A tryptophan on a beta strand, its broad ring set among leucines, isoleucines and other aromatics, was the most distinctive residue of this site on RsfS, a ribosomal silencing factor from Bacillota. The binder was a helical miniprotein of 94 residues. All structures and binding changes below were computed, not measured.

Target sequence: MSFELAKRIATILDDKKAQGIEVIDISGISQLADYFIICSGTSSTHVKALADEVEFQIGGKDCETGFHKEGYGSATWVLLDYRDVIVHIFFGETRDFYNLEHLWTDGKKIDWKNH

Starting binder: GEEELIEIIEKLIKPLYEIAKGDEDKKELLKKIIGNYRQVLKEFPEELRELILKNFIITLIILEAAFKSGSEKLIERVKKKSDPEELLEFYRNR

Backbone model:
């Protein structure tokens, strides 16, 4: 269930040219979610467009209540909370500064495209 | 390593206190979560410490979203999953 949602979101981001898409299984680290999806946009406008497209295709229909969007206005780090799946969309050096990908040295990067 | 994780935690905590300024319920929740994670870190061996710190970071990120949105559902989710018994049970099963 949550993997299929993560795969749908990653596919949407890929179709809209998000950079550096990573799907990471965090269920062994936290009970707050099963997956992180981390990606980058090329501009603040691109980050907003990525967030908008995910919300348009995923919102409400097959999602749990509890969706939350943060950081949209500044668009340097947008968070989309789909309960079991949390999406991080970065612009600029913010991705490197928080270095979220390195938090998962014992995490499981998922080959989401080949399923 | 661990030093990088602690630096990230400190960077996340400061804005949370600013958001909670003037709101005693949010201040109390933030202090409780910090204390709960300190307690859990004392209970487990060093090899689990990085995992616990990573979960702490995840919790603080989601807590910021909860504070900004005012979502009672998201606040309640964070409260429940940051309870010491929930955390201890999660890591005990590892």
């Amino acid at each position: 269930m949550s993997f299929e949602l993560a795969k749908r979101i990653a596919t949407i981001l890929d179709d809209k040219k998000a950079q550096g898409i990573e799907v990471i299984d965090i269920s062994g680290i936290s009970q707050l979610a099963d997956y992180f999806i981390i990606c980058s946009g090329t501009s603040s406008t691109h980050v907003k467009a990525l967030a908008d497209e995910v919300e348009f295709q995923i919102g409400g229909k097959d999602c749990e209540t509890g969706f939350h969007k943060e950081g949209y206005g500044s668009a340097t780090w947008v968070l989309l909370d789909y309960r079991d799946v949390i999406v991080h969309i970065f612009f600029g050096e913010t991705r490197d500064f928080y270095n979220l990908e390195h938090l998962w040295t014992d995490g499981k990067k998922i080959d989401w495209k080949n399923h | 390593g661990e030093e990088e994780l602690i630096e990230i935690i400190e960077k996340l905590i400061k804005p949370l206190y600013e958001i909670a300024k003037g709101d005693e319920d949010k201040k109390e929740l933030l202090k409780k979560i910090i204390g709960n994670y300190r307690q859990v870190l004392k209970e487990f061996p060093e090899e689990l410490r990085e995992l616990i710190l990573k979960n702490f970071i995840i919790t603080l990120i989601i807590l910021e979203a909860a504070f900004k949105s005012g979502s009672e559902k998201l606040i309640e989710r964070v409260k429940k999953k940051s309870d010491p018994e929930e955390l201890l049970e999660f890591y005990r099963n590892r």

## Round 1: positions 55 and 90

The binder received p.Asn55Gln and p.Phe90Leu. Asn55 had hydrogen-bonded to target Ser30, and Phe90 had covered the same loop from Gly28 to Gln31. With this pair, predicted affinity fell steeply. No reliable pose emerged, leaving the cause unclear.

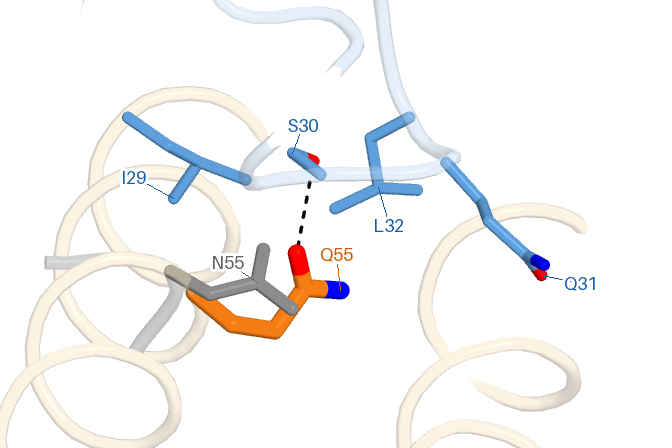
The p.Asn55Gln substitution near target Ile29 to Leu32, with the old side chain gray, the new one orange and target residues blue. Here and below, any dashes link polar atoms that lie close in one sampled model; the description keeps to bonds found in a majority of the models.

## Round 2: positions 12 and 77

Next came p.Leu12Tyr and p.Arg77Tyr. Leu12 had rested on target Tyr98, while binder Arg77 had formed a salt bridge with target Asp81. The mutant was expected to bind far less avidly than the starting design. It could not be placed confidently; added bulk or lost charge might have been responsible.

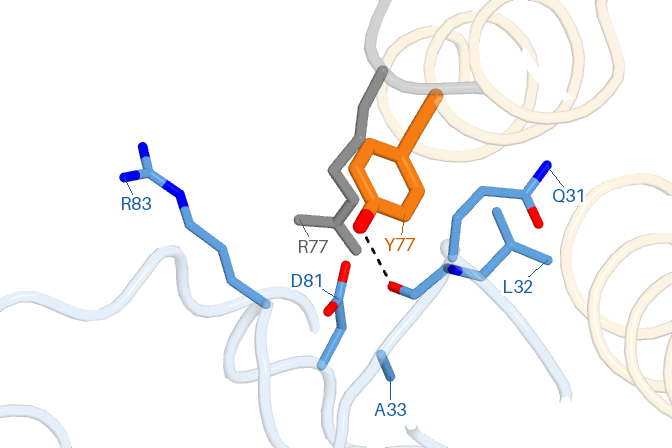
The p.Arg77Tyr substitution near target Leu32, Asp81 and Arg83.

## Round 3: positions 86 and 94

Before p.Glu86Gln and p.Arg94Met, Glu86 had grazed target Gln31 and Arg94 had hydrogen-bonded to the target's Gly28 backbone. Put simply, the modelled binder stuck about as before, and neither substitution was kept. Met94 only brushed Gly28, suggesting that the hydrogen bond was dispensable.

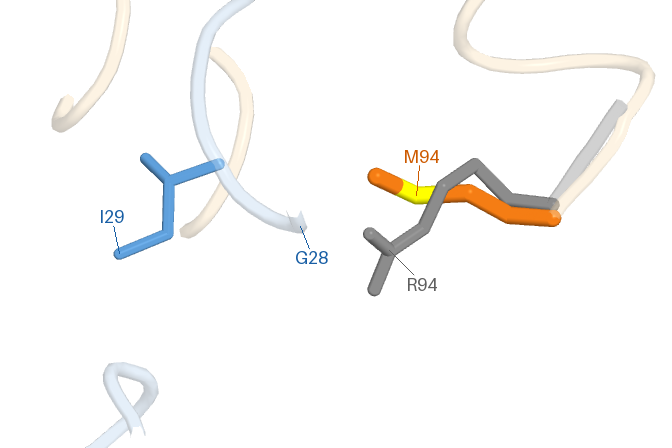
The p.Arg94Met substitution near target Gly28 and Ile29.

## Round 4: positions 51 and 86

The substitutions p.Leu51Ile and p.Glu86Gly replaced residues in faint contact with target Ile29 and Gln31, respectively. Predicted affinity stayed roughly put, and the starting design was retained. Ile51 made only glancing contacts and Gly86 no steady ones, so both positions seemed peripheral.

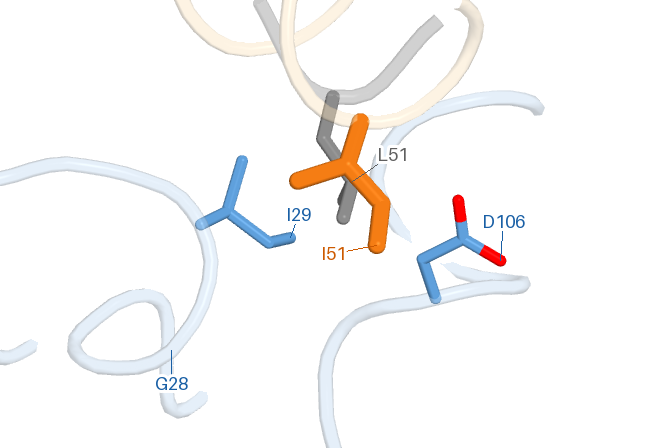
The p.Leu51Ile substitution near target Gly28, Ile29 and Asp106.

## Round 5: positions 8 and 94

This round paired p.Ile8Lys with p.Arg94Gln. Ile8, on the first helix, had scarcely reached target Tyr98 and Leu103; Arg94 still held the Gly28 backbone. The mutant was predicted to bind more avidly and became the best design so far. Lys8 lay against Tyr98 and hydrogen-bonded to the Phe97 and Tyr98 backbones, while Gln94 merely skimmed Gly28. Lysine's long, amine-tipped chain plausibly reached carbonyls that isoleucine could not bond with, though it was not tested alone.

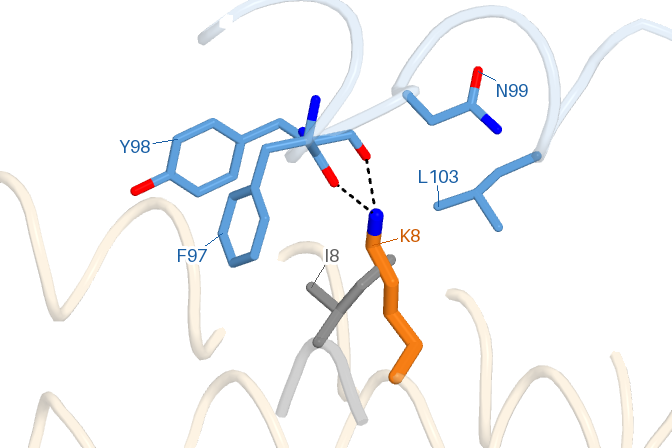
The p.Ile8Lys substitution near target Phe97, Tyr98 and Leu103.

## Round 6: positions 69 and 71

Around the end of the third helix, p.Ser69Asn and p.Ser71Leu replaced serines that had leaned on target Glu70 and grazed His68, respectively. The modelled binder stuck more tightly, and both were carried forward. Asn69 met target Gly66, Leu71 packed along Glu64 to Gly66, and binder Lys73 gained a backbone hydrogen bond to target Glu64. The larger side chains probably seated this turn better against the target loop.

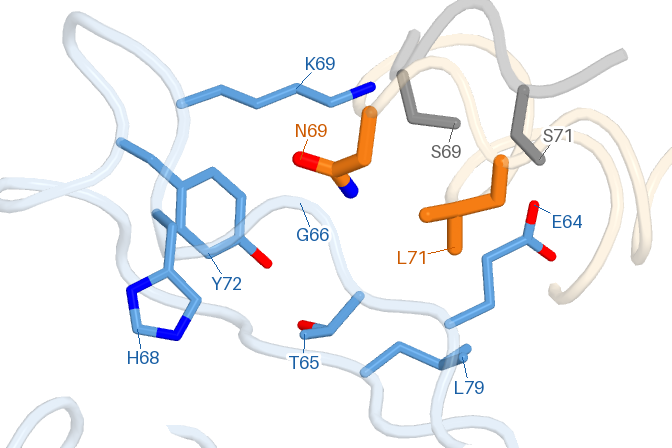
The p.Ser69Asn and p.Ser71Leu substitutions near target Glu64, Thr65, Gly66 and His68.

## Round 7: positions 61 and 62

Mid-helix came p.Ile61Asn and p.Ile62Val. Ile61 had packed against target Trp77, Tyr98 and Leu100, and Ile62 against Phe36 and Ile86. With both changed, predicted affinity dropped sharply. The pose shifted: Asn61 had no stable partner, Val62 touched Leu32 instead, and Lys8 lost its hydrogen bonds. A polar amide probably suited this hydrophobic patch poorly, and the smaller valine may have contributed.

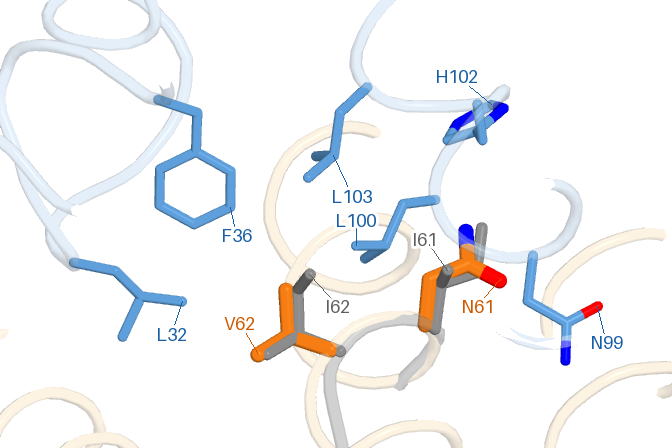
The p.Ile61Asn and p.Ile62Val substitutions near target Leu32, Phe36 and Leu100, with the old binder laid onto the new pose.

## Round 8: positions 72 and 79

The fourth helix received p.Glu72Pro and p.Lys79Arg. Glu72 had made a backbone hydrogen bond to target Glu64; Lys79 had no steady contact. The mutant was expected to bind more avidly and became the best design so far. Pro72 hardly touched the target and Arg79 stayed clear, but Asn69 now bonded to the target's Trp77 backbone and Leu71 reached its Leu79. Any benefit was probably indirect, perhaps from proline stiffening the start of the helix.

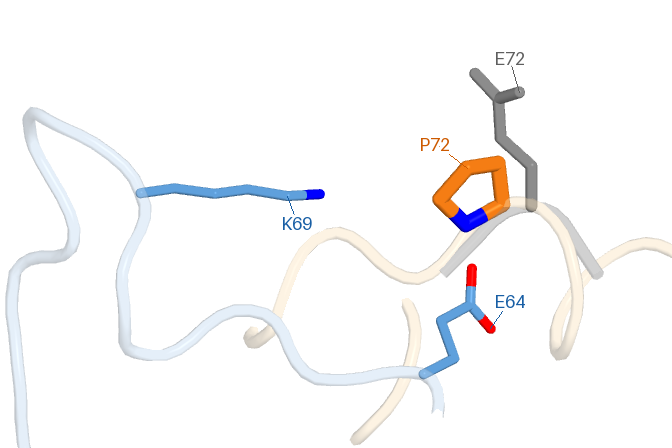
The p.Glu72Pro substitution near target Glu64 and Lys69.

## Round 9: positions 62 and 64

Before p.Ile62Thr and p.Glu64Ile, Ile62 had touched target Leu32, Phe36 and Ile86, while binder Glu64 had packed on Trp77 and Tyr98 and hydrogen-bonded to the latter. The modelled binder stuck much as before, and the pair was dropped. Thr62 retained only Leu32, and Ile64 kept the aromatic packing without the bond. Either the losses were minor or the substitutions offset each other.

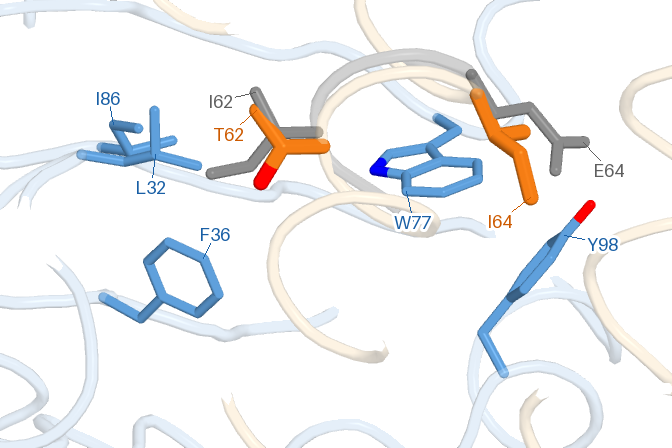
The p.Ile62Thr and p.Glu64Ile substitutions near target Leu32, Phe36, Trp77 and Tyr98.

## Round 10: positions 65 and 72

Next were p.Ala65Val and p.Pro72Ile. Ala65 had sat against target Trp77 and Leu79, with Pro72 just grazing Glu64 and Lys69. Under these substitutions, predicted affinity decreased. Val65 added target Gly66 and Ile72 made a backbone bond to Glu64, but binder Ile58 and Ile62 lost some hydrophobic packing. Valine may have wedged the helix outward, or proline's rigidity may have been missed.

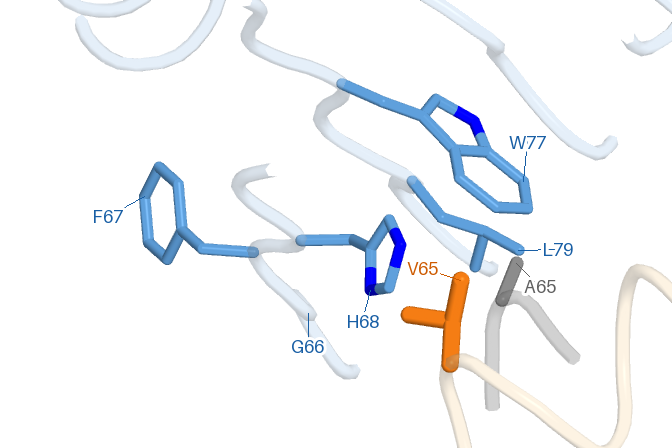
The p.Ala65Val substitution near target Gly66, Trp77 and Leu79.

## Round 11: positions 71 and 91

The pair p.Leu71Asp and p.Tyr91His removed a leucine lying on target Glu64, Thr65 and Leu79 and a tyrosine brushing Ile29. The mutant was predicted to bind less avidly than the best design so far. Neither new residue held a contact, and Asn69 lost its bond to target Trp77. Aspartate seemed the likelier cause, replacing a nonpolar surface with negative charge near a glutamate.

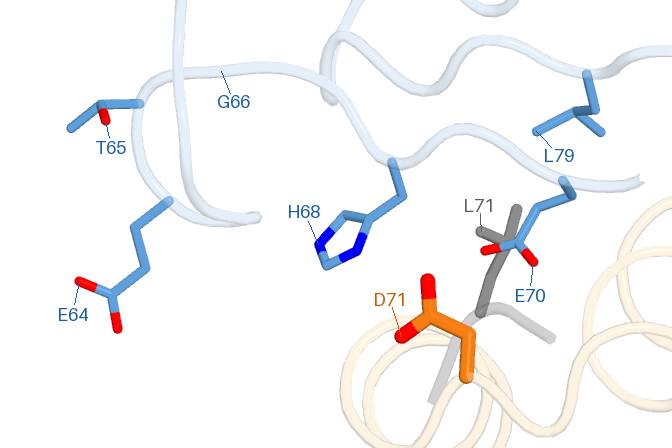
The p.Leu71Asp substitution near target Glu64, Thr65, Glu70 and Leu79.

## Round 12: positions 62 and 90

Here p.Ile62Glu accompanied p.Phe90Thr. Ile62 had nestled among target Leu32, Phe36 and Ile86, and Phe90 had spanned Ile29 to Gln31. Put simply, the modelled binder stuck less tightly. Glu62 kept those neighbors and hydrogen-bonded to target His88; Thr90 bonded to Gln31 but left Ile29. The new bonds apparently did not repay the cost of burying a charge, losing the ring, or both.

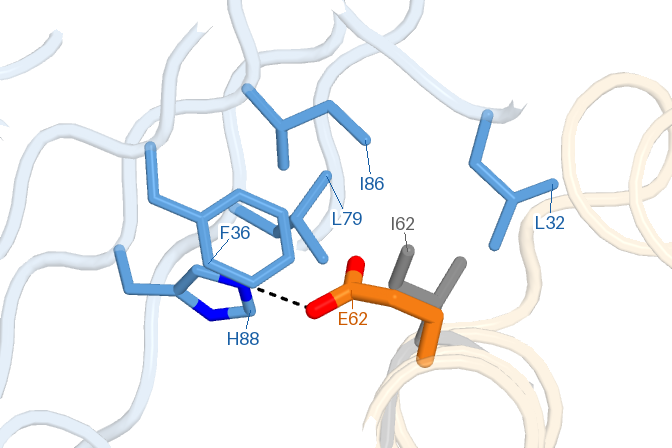
The p.Ile62Glu substitution near target Leu32, Phe36, Ile86 and His88.

## Round 13: positions 59 and 77

Before p.Thr59Leu and p.Arg77Met, Thr59 had packed on target Leu32, and binder Arg77 had paired with Asp81 and bonded to the Arg83 backbone. With these replacements, predicted affinity plunged. No trustworthy pose remained. Methionine could not supply arginine's polar interactions, though Leu59 might also have crowded the interface.

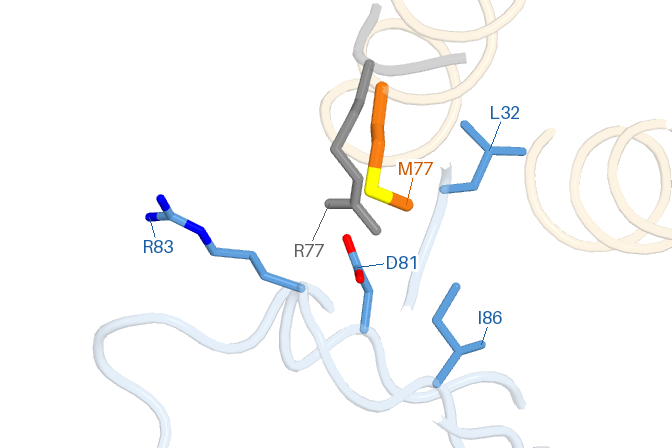
The p.Arg77Met substitution near target Asp81 and Arg83, with the variant laid onto the earlier design's pose.

## Round 14: positions 77 and 81

The substitutions p.Arg77Gln and p.Lys81His altered the partner of target Asp81 and a lysine that packed on Gln31 and Leu32, with a backbone bond to Gln31. The mutant was expected to bind less avidly than the best design so far. Gln77 only skimmed Leu32, and His81 kept the packing without the bond. The missing salt bridge was a plausible cause.

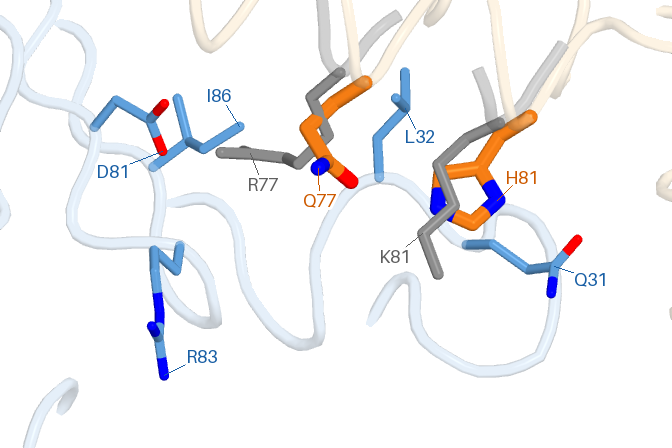
The p.Arg77Gln and p.Lys81His substitutions near target Gln31, Leu32, Asp81 and Arg83.

## Round 15: positions 54 and 77

This time p.Arg77Met came with p.Lys54Leu. Arg77 had engaged target Asp81 and Arg83, whereas Lys54 had only grazed Ile29 and Leu103. The modelled binder stuck far less tightly and again lacked a dependable pose. The substitution shared with round 13 pointed toward arginine's loss, without isolating it.

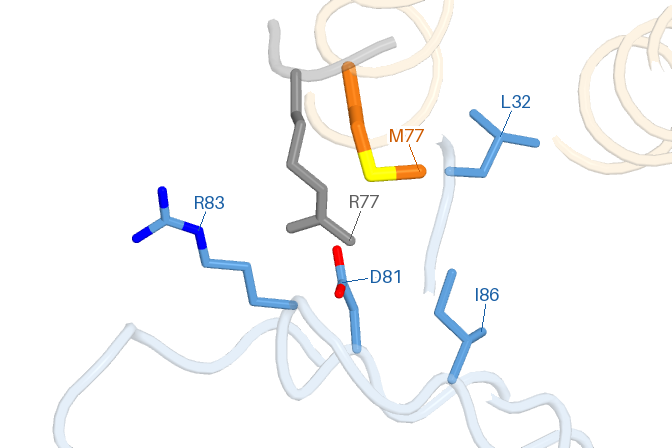
The p.Arg77Met substitution near target Leu32, Asp81, Arg83 and Ile86.

## Round 16: positions 64 and 91

Next, p.Glu64Gln and p.Tyr91Phe changed residues that had contacted target Trp77 and Tyr98 and, faintly, Ile29. Predicted affinity held about level, and neither was adopted. Gln64 preserved the packing and the Tyr98 hydrogen bond, so charge seemed unnecessary there. Phe91 lost contact at little apparent cost, supporting the suspicion of Asp71 in round 11.

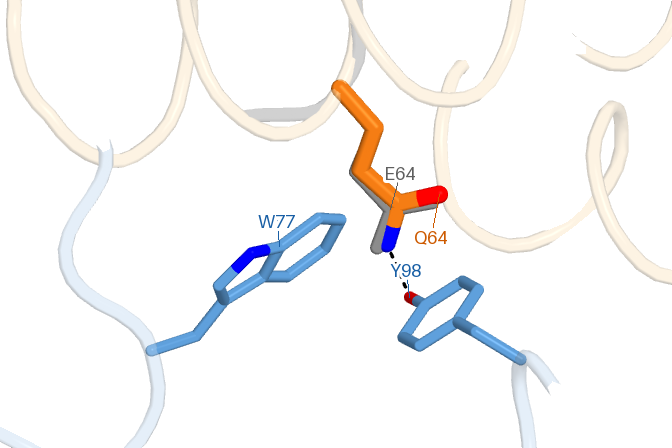
The p.Glu64Gln substitution near target Trp77 and Tyr98.

## Round 17: positions 55 and 77

Before p.Asn55Asp and p.Arg77Glu, Asn55 had hydrogen-bonded along target Ile29 to Gln31, and Arg77 had held Asp81 and Arg83. The mutant was predicted to bind far less avidly than the best design so far. Asp55, lacking the amide donor, kept only the Ser30 bond. Glu77 merely brushed Leu32, probably repelled by Asp81.

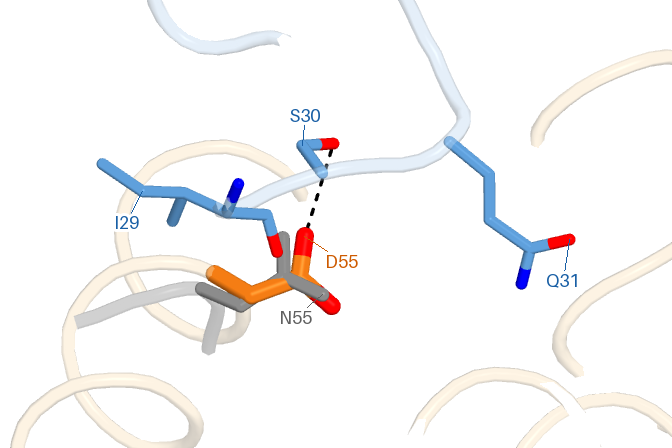
The p.Asn55Asp substitution near target Ile29, Ser30 and Gln31.

## What the predictions favored

The best design overall came from round 8, carrying p.Ile8Lys, p.Ser69Asn, p.Ser71Leu, p.Glu72Pro, p.Lys79Arg and p.Arg94Gln. Its interface was modelled confidently, and its predicted binding far exceeded that of the start.

Final binder: GEEELIEKIEKLIKPLYEIAKGDEDKKELLKKIIGNYRQVLKEFPEELRELILKNFIITLIILEAAFKNGLPKLIERVRKKSDPEELLEFYRNQ

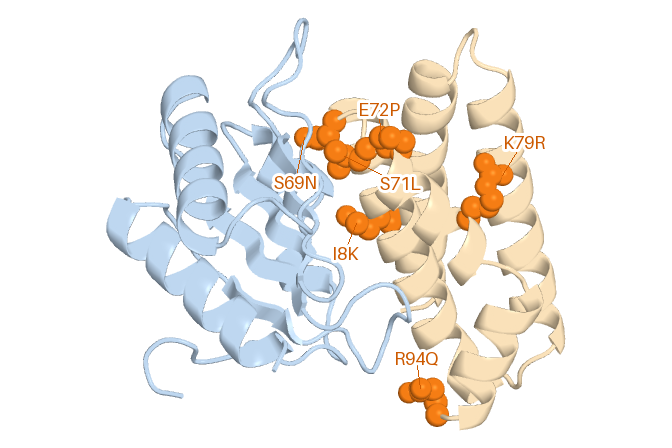
The final complex, with the target pale blue, the binder pale orange and side chains differing from the start as orange spheres.

The predictions favored a hydrophobic third helix, with binder Ile58, Ile61 and Ile62 covering target Phe36, Trp77, Leu100 and their neighbors, and a small Ala65 against Trp77 and Leu79. At the turn beyond, they favored an amide at 69 for backbone hydrogen bonds, leucine at 71 and proline at 72. Elsewhere, binder Lys8 reached the target's Tyr98 backbone, while Asn55 and Phe90 held the loop around Ser30.

The most consistent preference was for binder Arg77 opposite target Asp81: every variant replacing it had weaker predicted binding, although each carried another substitution. Binder positions 51, 64, 86 and 94 appeared tolerant. With the same caution about paired changes, the predictions argued against a polar residue at 61, extra bulk at 65, and acidic side chains at 55, 62, 71 or 77.